Substitutions in an antibody Fv against a cupin domain

The surface covered by the binder consists of several short strands and their adjoining loops, with hydrophobic side chains, charged groups and glycines lying close together. It belongs to a cupin type-2 domain-containing protein from unclassified Candidatus Rokubacteria.

Target sequence: MKGVDIKVMSTIELAPDMPGHQLRIRTITFEPGGKVGVHSHKDRPAFAYIREGMLTELRDGGYVKQYKPGDVLTESRDVTHSAENRGKSKLVIVGVDVIKKP

Starting Fv: VH: EVQLVESGGGLVQPGGSLRLSCAASGFTVSNKAMSWVRQAPGKGLEWVSLIQKGGNTIYADSVKGRFIISRDNSKNTLYLQMNSLRAEDTAVYYCARLKLPYYFDVWGQGTTVTVSS VL: DIQLTQSPSFLSASVGDRVTITCRASQGGTLDVAWYQQKPGKAPKLLIYGNDKLASGVPSRFSGSGSGTEFKLTISSLQPEDFATYYCQQFDLNGRSTFGQGTRLEIK

Predicted complex (target, then binder):
């Protein structure tokens, strides 16, 4: 990941219902030109709320979409995509995901 | 093994029609974005059309209104219906699979279309 | 509309040379560039995707670089099998694709 800073804000343990898993909320900040390469949400369903700036998403299947402040990306288990800041100012996202603990 | 095989090329008069086929194996064509790319004799590559996973279509300006990209999921086959053909449509036509971050990872061998009086 | 202009259009070089082909986009804000090699009578073959990522099975003498509006394909030590035509390719934000006009590389 280039030009991307991630801060974990909080987690919730999901045991006993989902042992070994957490619900996590993060702030993800992209400098201009920052990007997260192609990745799958198969094992990590998520939402991404755009707080500031504009996000450009490339989805598997040929879709390009831009998201503005107030928009939400729904990153269900069938999503494979990349994300980048193609703007001139920083992009700030609040991300919530279900993760498998290390 | 992933393969794409084009067919349906041939000689056709200006104003005529022709349908190209691209049979896919090793993957399900409806799960991917698929594209047609052509190459006129002695010339470079020219993107023609794309069909998205959800069925939406996008065309180059040079073919919009004359060409129709489609697929038949039961046959795992991509099509290009070419209508109102012109001499400048003479080319080898390739089908190609789109992969992230948006490049063509698998190409067919091509099928030749010649539009001539 | 995005236009990709390659330079040079034609290049003559010797085995062992370092060659660089440039692809310039007419505007910024475009997506990543891919590079393809094509030999006469054959389909294009992917070399580089994502500006700088080497495709599987492609020799390490090939590399890609660039950002913004200028992208480069470099062959660090030219081999006899590298004589071909090279194309850059990019998608725009509307999902349309564009190829450069091509660079024909010949051996001296």
């Amino acid at each position: 990941m280039k030009g991307v800073d991630i801060k974990v804000m909080s987690t919730i343990e999901l045991a006993p219902d989902m042992p070994g898993h957490q619900l996590r909320i993060r702030t993800i900040t992209f400098e201009p030109g920052g990007k997260v390469g192609v990745h799958s949400h198969k094992d990590r369903p998520a939402f991404a709320y755009i707080r500031e700036g504009m996000l450009t998403e490339l989805r598997d299947g040929g879709y390009v979409k831009q998201y503005k402040p107030g928009d939400v990306l729904t990153e269900s288990r069938d999503v494979t995509h990349s994300a980048e800041n193609r703007g001139k100012s920083k992009l700030v996202i609040v991300g919530v995901d279900v993760i498998k603990k290390p | 093994e992933v393969q794409l095989v084009e067919s349906g090329g041939g000689l056709v008069q200006p104003g005529g029609s022709l349908r190209l086929s691209c049979a896919a194996s090793g993957f399900t064509v409806s799960n991917k974005a698929m594209s047609w790319v052509r190459q006129a004799p002695g010339k470079g590559l020219e993107w023609v059309s794309l069909i998205q996973k959800g069925g939406n279509t996008i065309y180059a300006d040079s073919v919009k209104g004359r060409f129709i990209i489609s697929r038949d999921n039961s046959k795992n086959t991509l099509y290009l219906q070419m209508n109102s053909l012109r001499a400048e449509d003479t080319a080898v036509y390739y089908c190609a699979r789109l992969k992230l971050p948006y490049y063509f990872d698998v190409w067919g061998q091509g099928t030749t279309v010649t539009v001539s009086s | 509309d995005i236009q990709l202009t390659q330079s040079p259009s034609f290049l003559s070089a010797s085995v062992g040379d370092r060659v660089t082909i440039t692809c310039r986009a007419s505007q910024g804000g475009t997506l990543d560039v891919a590079w393809y090699q094509q030999k006469p009578g054959k389909a294009p073959k992917l070399l580089i995707y994502g500006n700088d990522k080497l495709a599987s099975g492609v020799p390490s003498r090939f590399s890609g670089s660039g950002s913004g509006t200028e992208f480069k394909l470099t062959i660090s030590s030219l081999q006899p099998e590298d004589f071909a035509t090279y194309y850059c390719q990019q998608f725009d934000l509307n999902g349309r694709s564009t190829f450069g006009q091509g660079t024909r590389l010949e051996i001296k």

Structures and outcomes alike are a model's predictions about the interface, computed rather than measured. Binder residues are marked VH or VL and numbered sequentially along each chain; unmarked residues belong to the target. Each mutant is made from, and compared with, the best design so far, called the incumbent.

1. VH L98A shortens a CDR-H3 leucine that only grazes Gly62. The mutant is far less likely to bind, by the model, and the starting design remains the incumbent. No reliable pose emerges. So little direct contact cannot explain the loss, which suggests that the leucine supports the shape of its own loop.

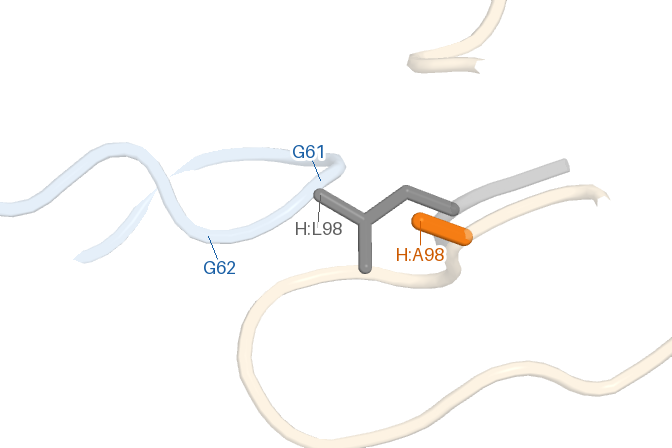
VH L98A near Gly61 and Gly62, with the old side chain gray, the new one orange and target residues blue. The close-ups each come from a single predicted structure, whose polar contacts are dashed; the description keeps to bonds found in a majority of the models.

2. VH L98V, VH P101Q and VL G29R come together. The leucine skims Gly62, the proline rests on Val38, and the glycine backbone hydrogen-bonds to Arg86. The set is predicted to destabilize the complex greatly and is dropped. The model cannot place the mutant with confidence. Disturbing CDR-H3 or putting a positive charge near Arg86 could each contribute.

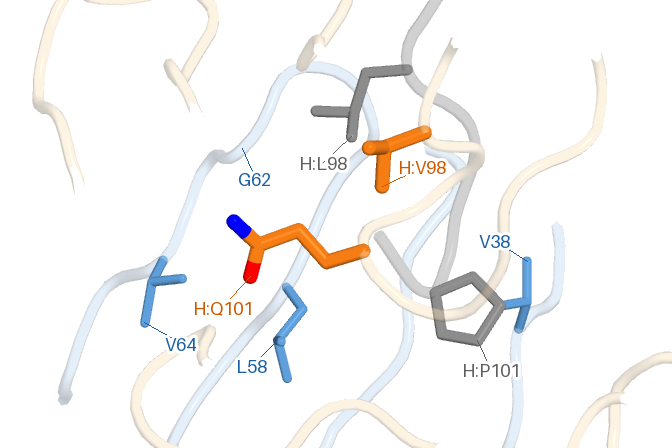
VH P101Q and VH L98V with Val38, Leu58, Gly62 and Val64.

3. VL G29F and VL L31F alter CDR-L1, and VL L93T alters CDR-L3. The glycine backbone bonds to Arg86, VL Leu31 touches Leu58 and Arg86, and VL Leu93 touches Val64. This mutant is more likely to bind, by the model, and becomes the incumbent. VL Phe29 covers Pro32 and Gly33; VL Phe31 lies against Gly33, Lys35, Glu84, Asn85 and Arg86; VL Thr93 meets Val64 and Arg86. Flat rings suit the exposed backbone of a glycine and the hydrocarbon stems of long side chains. The added packing may outweigh the lost CDR-L1 bonds to Arg86 and the lost VH Lys32 salt bridge to Asp60, though no single substitution can be credited.

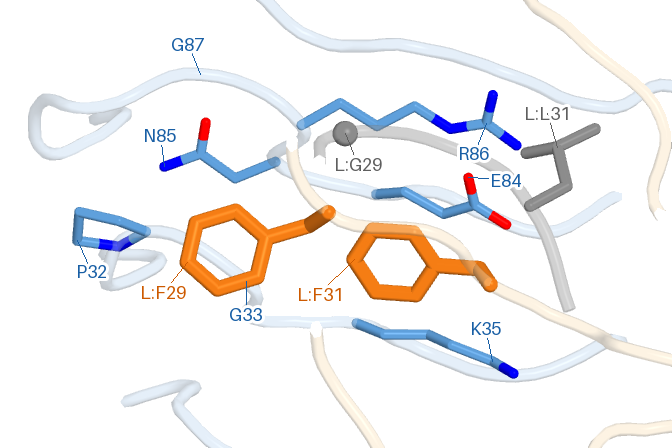
VL L31F and VL G29F with Pro32, Gly33, Lys35, Glu84 and Arg86, the old binder laid onto the new pose.

4. VH Y102F is paired with VL N51D in CDR-L2. The tyrosine contacts Leu58, Gly62, Tyr63 and Val64 and hydrogen-bonds to the backbone of Arg59, Gly62 and Tyr63; the asparagine hardly reaches Lys35. The pair is predicted to stabilize the complex, and both are kept. VH Phe102 retains the packing without the hydrogen bonds, while VL Asp51 forms a salt bridge with Lys35. The hydroxyl appears dispensable and the charge pairing plausibly helps, but their shares are unknown.

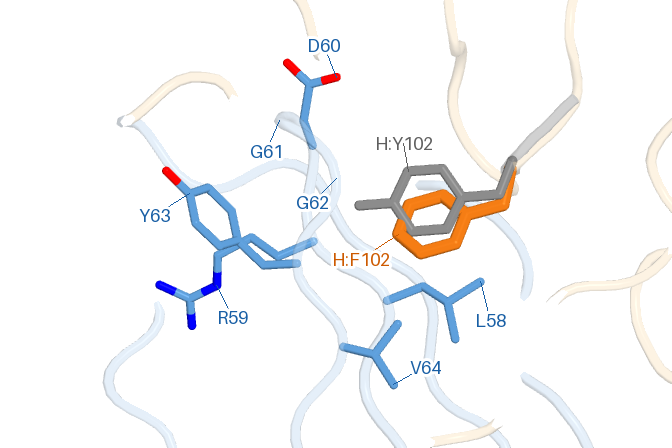
VH Y102F beside Leu58, Arg59, Gly62, Tyr63 and Val64.

5. VL F91Y adds a hydroxyl to a CDR-L3 residue whose backbone bonds to Arg86. Predicted binding is essentially unchanged, so the incumbent stays. The tyrosine contacts Gly62 and Val64 and bonds to the Gly62 backbone, and VH Lys32 regains Asp60. However, VH Gln52 loses packing on Gly62 and VL Thr93 leaves Gln66. Gains and losses seem to cancel.

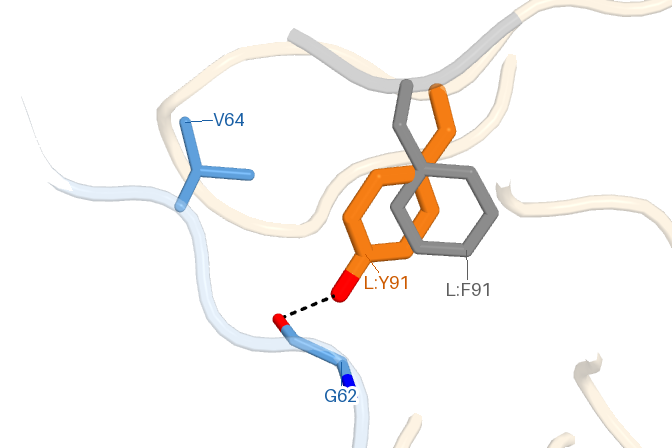
VL F91Y with Gly62 and Val64.

6. VH L100I is combined with VL D92Y. The leucine nestles among Val38, Leu58, Arg59, Asp60, Thr80 and His81, whereas the aspartate only brushes Val64 and Arg86. By the model, the mutant is less likely to bind, and it is set aside. The isoleucine misses Leu58, and the tyrosine makes no closer contact than the aspartate did. This pair alone cannot show which substitution is responsible.

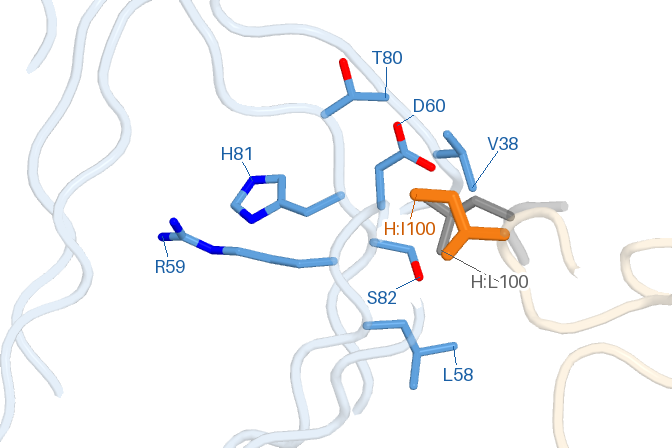
VH L100I among Val38, Leu58, Arg59, Asp60, Thr80 and His81.

7. VH F102H places a smaller, polar ring where phenylalanine lies on Leu58, Gly62, Tyr63 and Val64. The predicted stability holds about level, and phenylalanine is retained. Histidine still covers Leu58 and Gly62, trading the remaining packing for a hydrogen bond to the Tyr63 backbone. The site appears to accept more than one kind of flat ring.

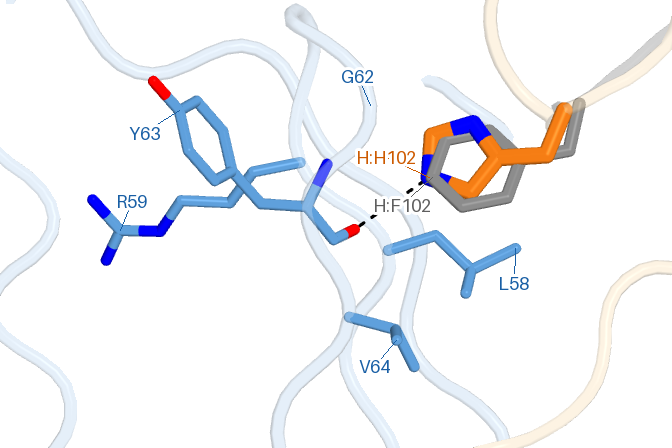
VH F102H with Leu58, Gly62, Tyr63 and Val64.

8. VH L98S, VL F31N and VL D51W replace the leucine near Gly62, the ring that spans Gly33, Lys35 and Glu84 to Arg86, and the aspartate paired with Lys35. A large predicted destabilization follows, and none is kept. There is no dependable pose to inspect. The mutant gives up a likely loop support, a broad packing surface and a negative charge at once, so the cost cannot be apportioned.

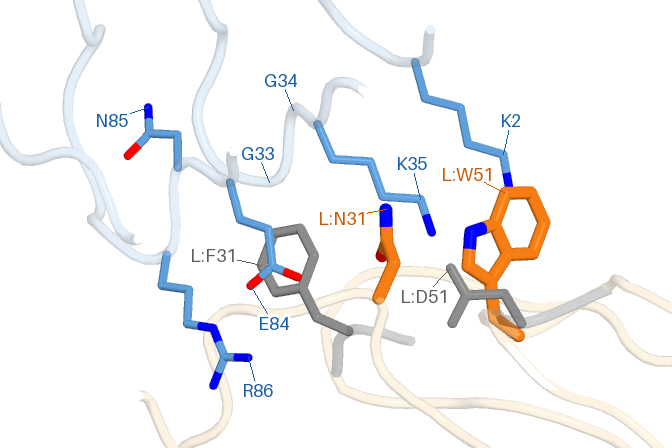
VL F31N and VL D51W with Lys2, Gly33, Lys35, Glu84 and Arg86, the mutant laid onto the earlier design's pose.

9. VL G95P replaces a CDR-L3 glycine that scarcely meets Val64. The model finds this mutant more likely to bind, and it takes over as incumbent. Proline packs against Val64, as does VL Thr93, and VH Lys53 gains contact with Tyr63. Because proline restricts the backbone, it may hold the loop in a suitable shape while supplying a small hydrophobic surface.

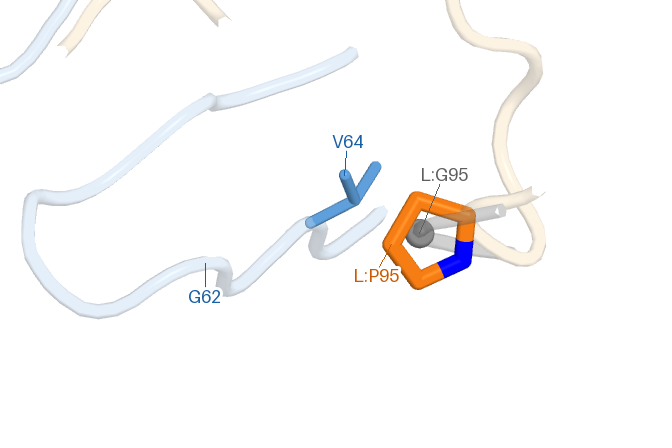
VL G95P with Gly62 and Val64.

10. VH L100Y, VH F102V and VL F91M change the leucine between Val38, Leu58 and His81, the ring over Leu58 and Val64, and the residue whose backbone bonds to Arg86. Together they are predicted to destabilize the complex severely, and the incumbent stands. VH Tyr100 bonds to the backbone of Leu58 and Ser82 but stops packing on Leu58 and Thr80. VH Val102 barely reaches Leu58 and Val64, while VL Met91 keeps the Arg86 bond and touches Val64. The new hydrogen bonds probably cannot repay the lost CDR-H3 packing.

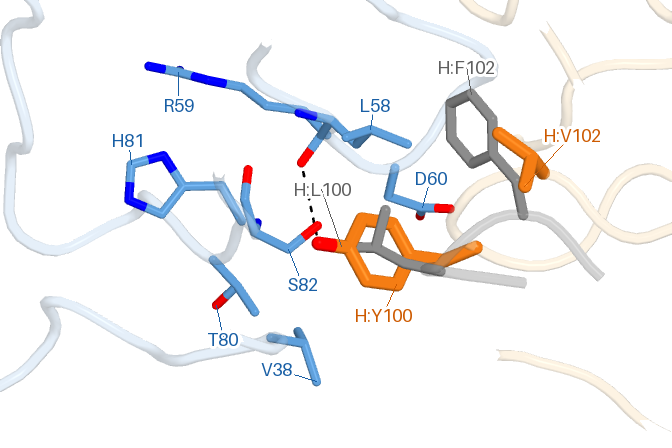
VH L100Y and VH F102V with Val38, Leu58, Thr80, His81 and Ser82.

11. VH G54S, VL F29Y and VL T93I involve a CDR-H2 glycine whose backbone bonds to Tyr63, the ring on Pro32 and Gly33, and the threonine against Val64, Gln66 and Arg86. The mutant is about as likely to bind as the incumbent, by the model, and is not adopted. All those contacts persist, and the serine adds packing on Tyr63. Each replacement seems able to do its predecessor's job.

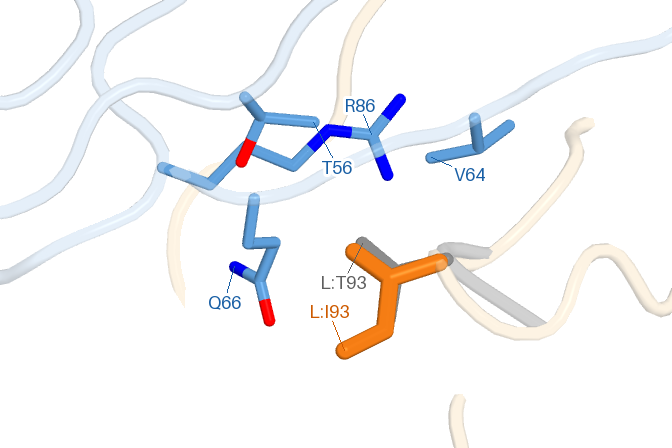
VL T93I with Thr56, Val64, Gln66 and Arg86.

12. VH L98F enlarges the leucine that lightly touches Gly62. The substitution is predicted to destabilize the complex and is discarded. The ring does pack on Gly62, but VH Leu100 loses His81, VH Phe102 loses Tyr63 and VL Thr93 loses Gln66. Extra bulk may displace the neighbours. Since alanine also fares poorly here, leucine seems to provide the size this loop needs.

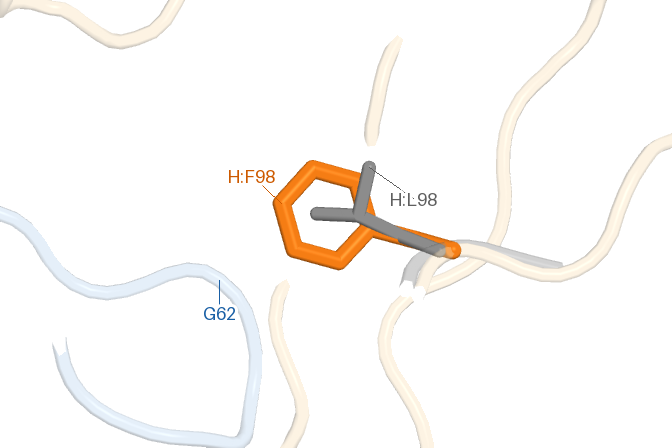
VH L98F next to Gly62.

13. VL F91L and VL T93S shrink two CDR-L3 residues, the first bonded through its backbone to Arg86 and the second resting on Val64, Gln66 and Arg86. Binding becomes less likely, by the model, so neither is carried forward. The leucine only skims Val64 and Arg86, and the serine exchanges packing for hydrogen bonds to Gln66 and Arg86. VH Leu100 also loses Thr80. Exposed polar bonds compete with water and may be a poor substitute for close packing.

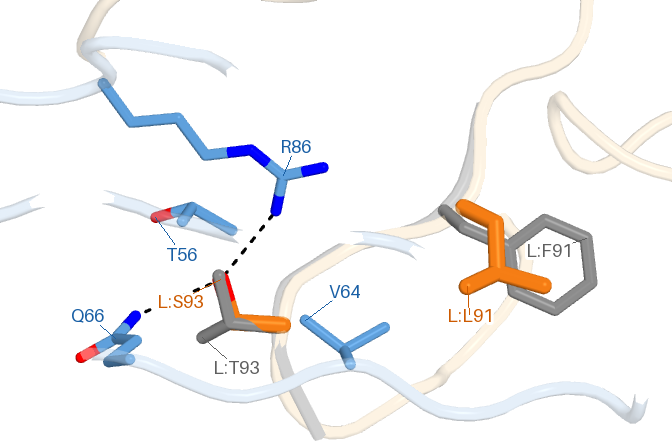
VL T93S and VL F91L with Thr56, Val64, Gln66 and Arg86.

14. VH L100I now appears alone, replacing the leucine that contacts Val38, Leu58 to Asp60, Thr80 and His81. The prediction shows no appreciable change, and leucine stays. Isoleucine keeps all these partners, while some contacts shift in CDR-L1 and VH Pro101 leaves Val38. This points to VL D92Y, or the combination, as the problem in mutant 6, although the incumbent has since changed.

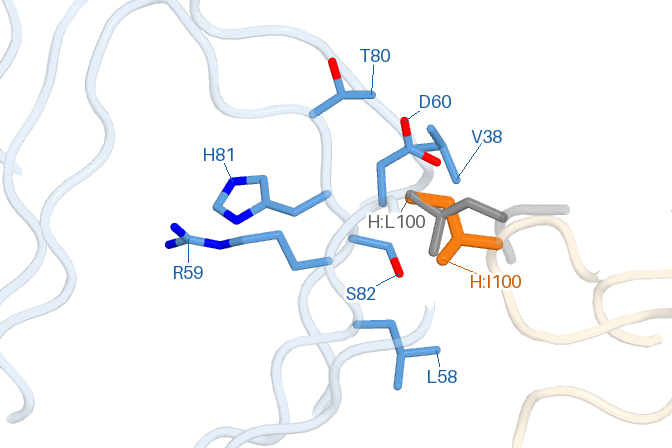
VH L100I with Val38, Leu58, Arg59, Asp60, Thr80 and His81.

15. VL P95K puts a flexible, charged side chain in place of the proline on Val64. The complex is predicted to be less stable, and proline is retained. Lysine still touches Val64, but VH Leu100 loses Thr80, and the return of the VH Lys32 salt bridge to Asp60 does not rescue the mutant. With both glycine and lysine behind proline, backbone restraint is a plausible explanation.

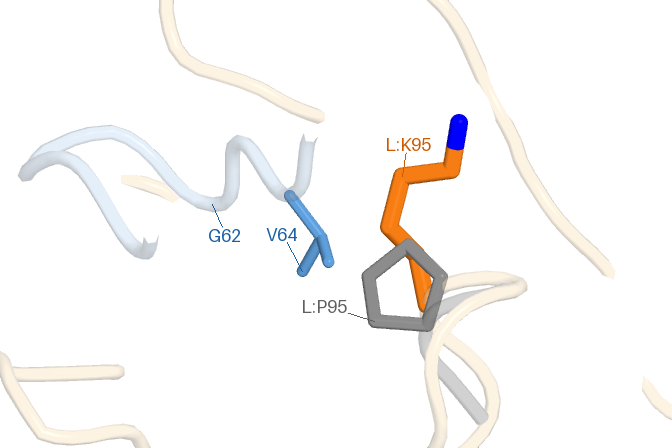
VL P95K with Gly62 and Val64.

16. VH L50I changes the branching of a CDR-H2 residue in marginal contact with Gly62. The model sees little difference in the likelihood of binding, and the incumbent remains. Isoleucine makes no consistent contact with the target, suggesting that the original touch contributes little.

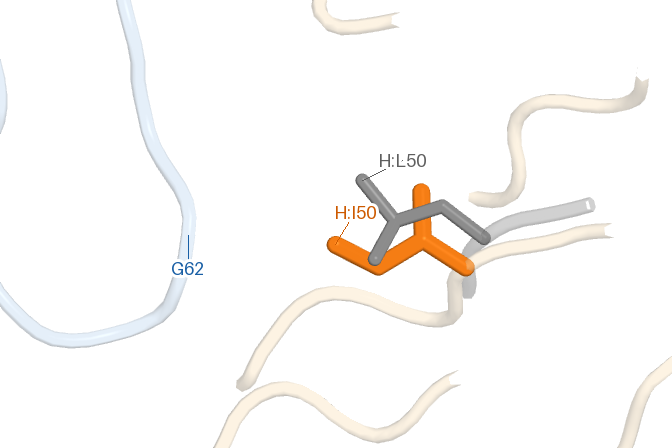
VH L50I near Gly62.

17. VH L100D accompanies VL D92Y. The leucine is surrounded by Val38, Leu58 to Asp60, Thr80 and His81; the aspartate lies at the fringe of Val64 and Arg86. This mutant is much less likely to bind, by the model, and is rejected. Its pose is uncertain. Burying a carboxylate beside hydrophobic residues and Asp60 is probably costly, though VL D92Y may add to the loss.

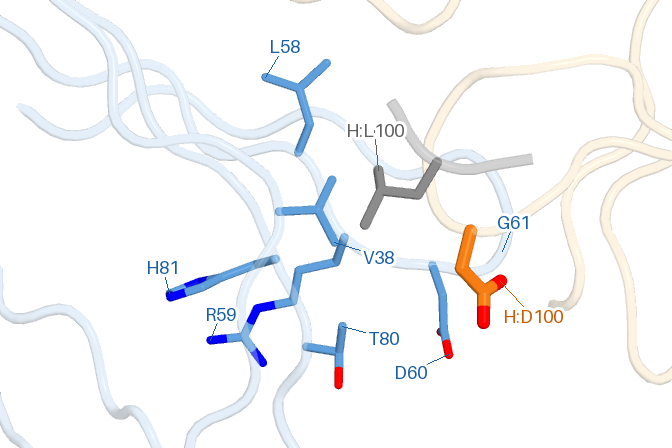
VH L100D among Val38, Leu58, Asp60, Thr80 and His81.

The best design overall is mutant 9, which carries VH Y102F and VL G29F, L31F, N51D, L93T and G95P. By the model, it is far more likely to bind than the starting design, and its interface is predicted with confidence.

Final Fv: VH: EVQLVESGGGLVQPGGSLRLSCAASGFTVSNKAMSWVRQAPGKGLEWVSLIQKGGNTIYADSVKGRFIISRDNSKNTLYLQMNSLRAEDTAVYYCARLKLPFYFDVWGQGTTVTVSS VL: DIQLTQSPSFLSASVGDRVTITCRASQGFTFDVAWYQQKPGKAPKLLIYGDDKLASGVPSRFSGSGSGTEFKLTISSLQPEDFATYYCQQFDTNPRSTFGQGTRLEIK

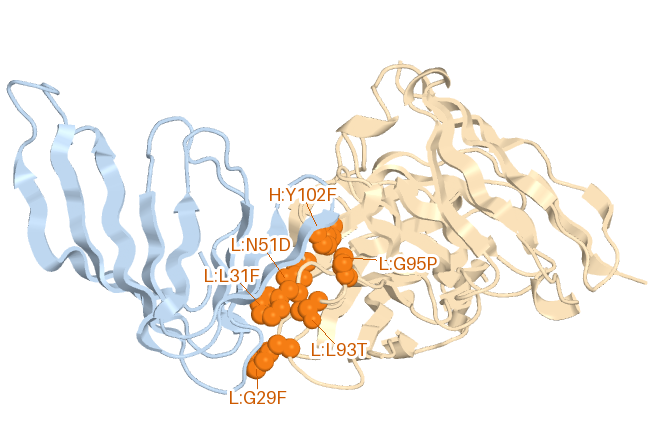
The whole final complex, with the target pale blue, the binder pale orange and side chains that differ from the start as orange spheres.

Against this target, the predictions favor close packing by CDR-H3: leucine or isoleucine at VH 100 between Val38, Leu58 and His81, a flat ring at VH 102 over Leu58 and Gly62, and leucine behind them at VH 98. VH Gln52, Lys53 and Gly54 supply hydrogen bonds along Gly61 to Tyr63.

In VL, the favored design has aromatic rings at 29 and 31 over Pro32, Gly33 and Glu84 to Arg86, with aspartates at 32 and 51 facing Lys35, the latter also reaching Lys2. Several of these choices have support only as groups. Around Val64 and Arg86, the predictions favor phenylalanine or tyrosine at VL 91, threonine or isoleucine at VL 93, and proline at VL 95.

They argue against resizing VH Leu98 or freeing the backbone at VL 95 and, less directly, against charge or bulk at VH 100, a small side chain at VH 102 and tyrosine at VL 92. Extra hydrogen bonds or a salt bridge to Asp60 bring no predicted gain in the mutants where packing is lost alongside them.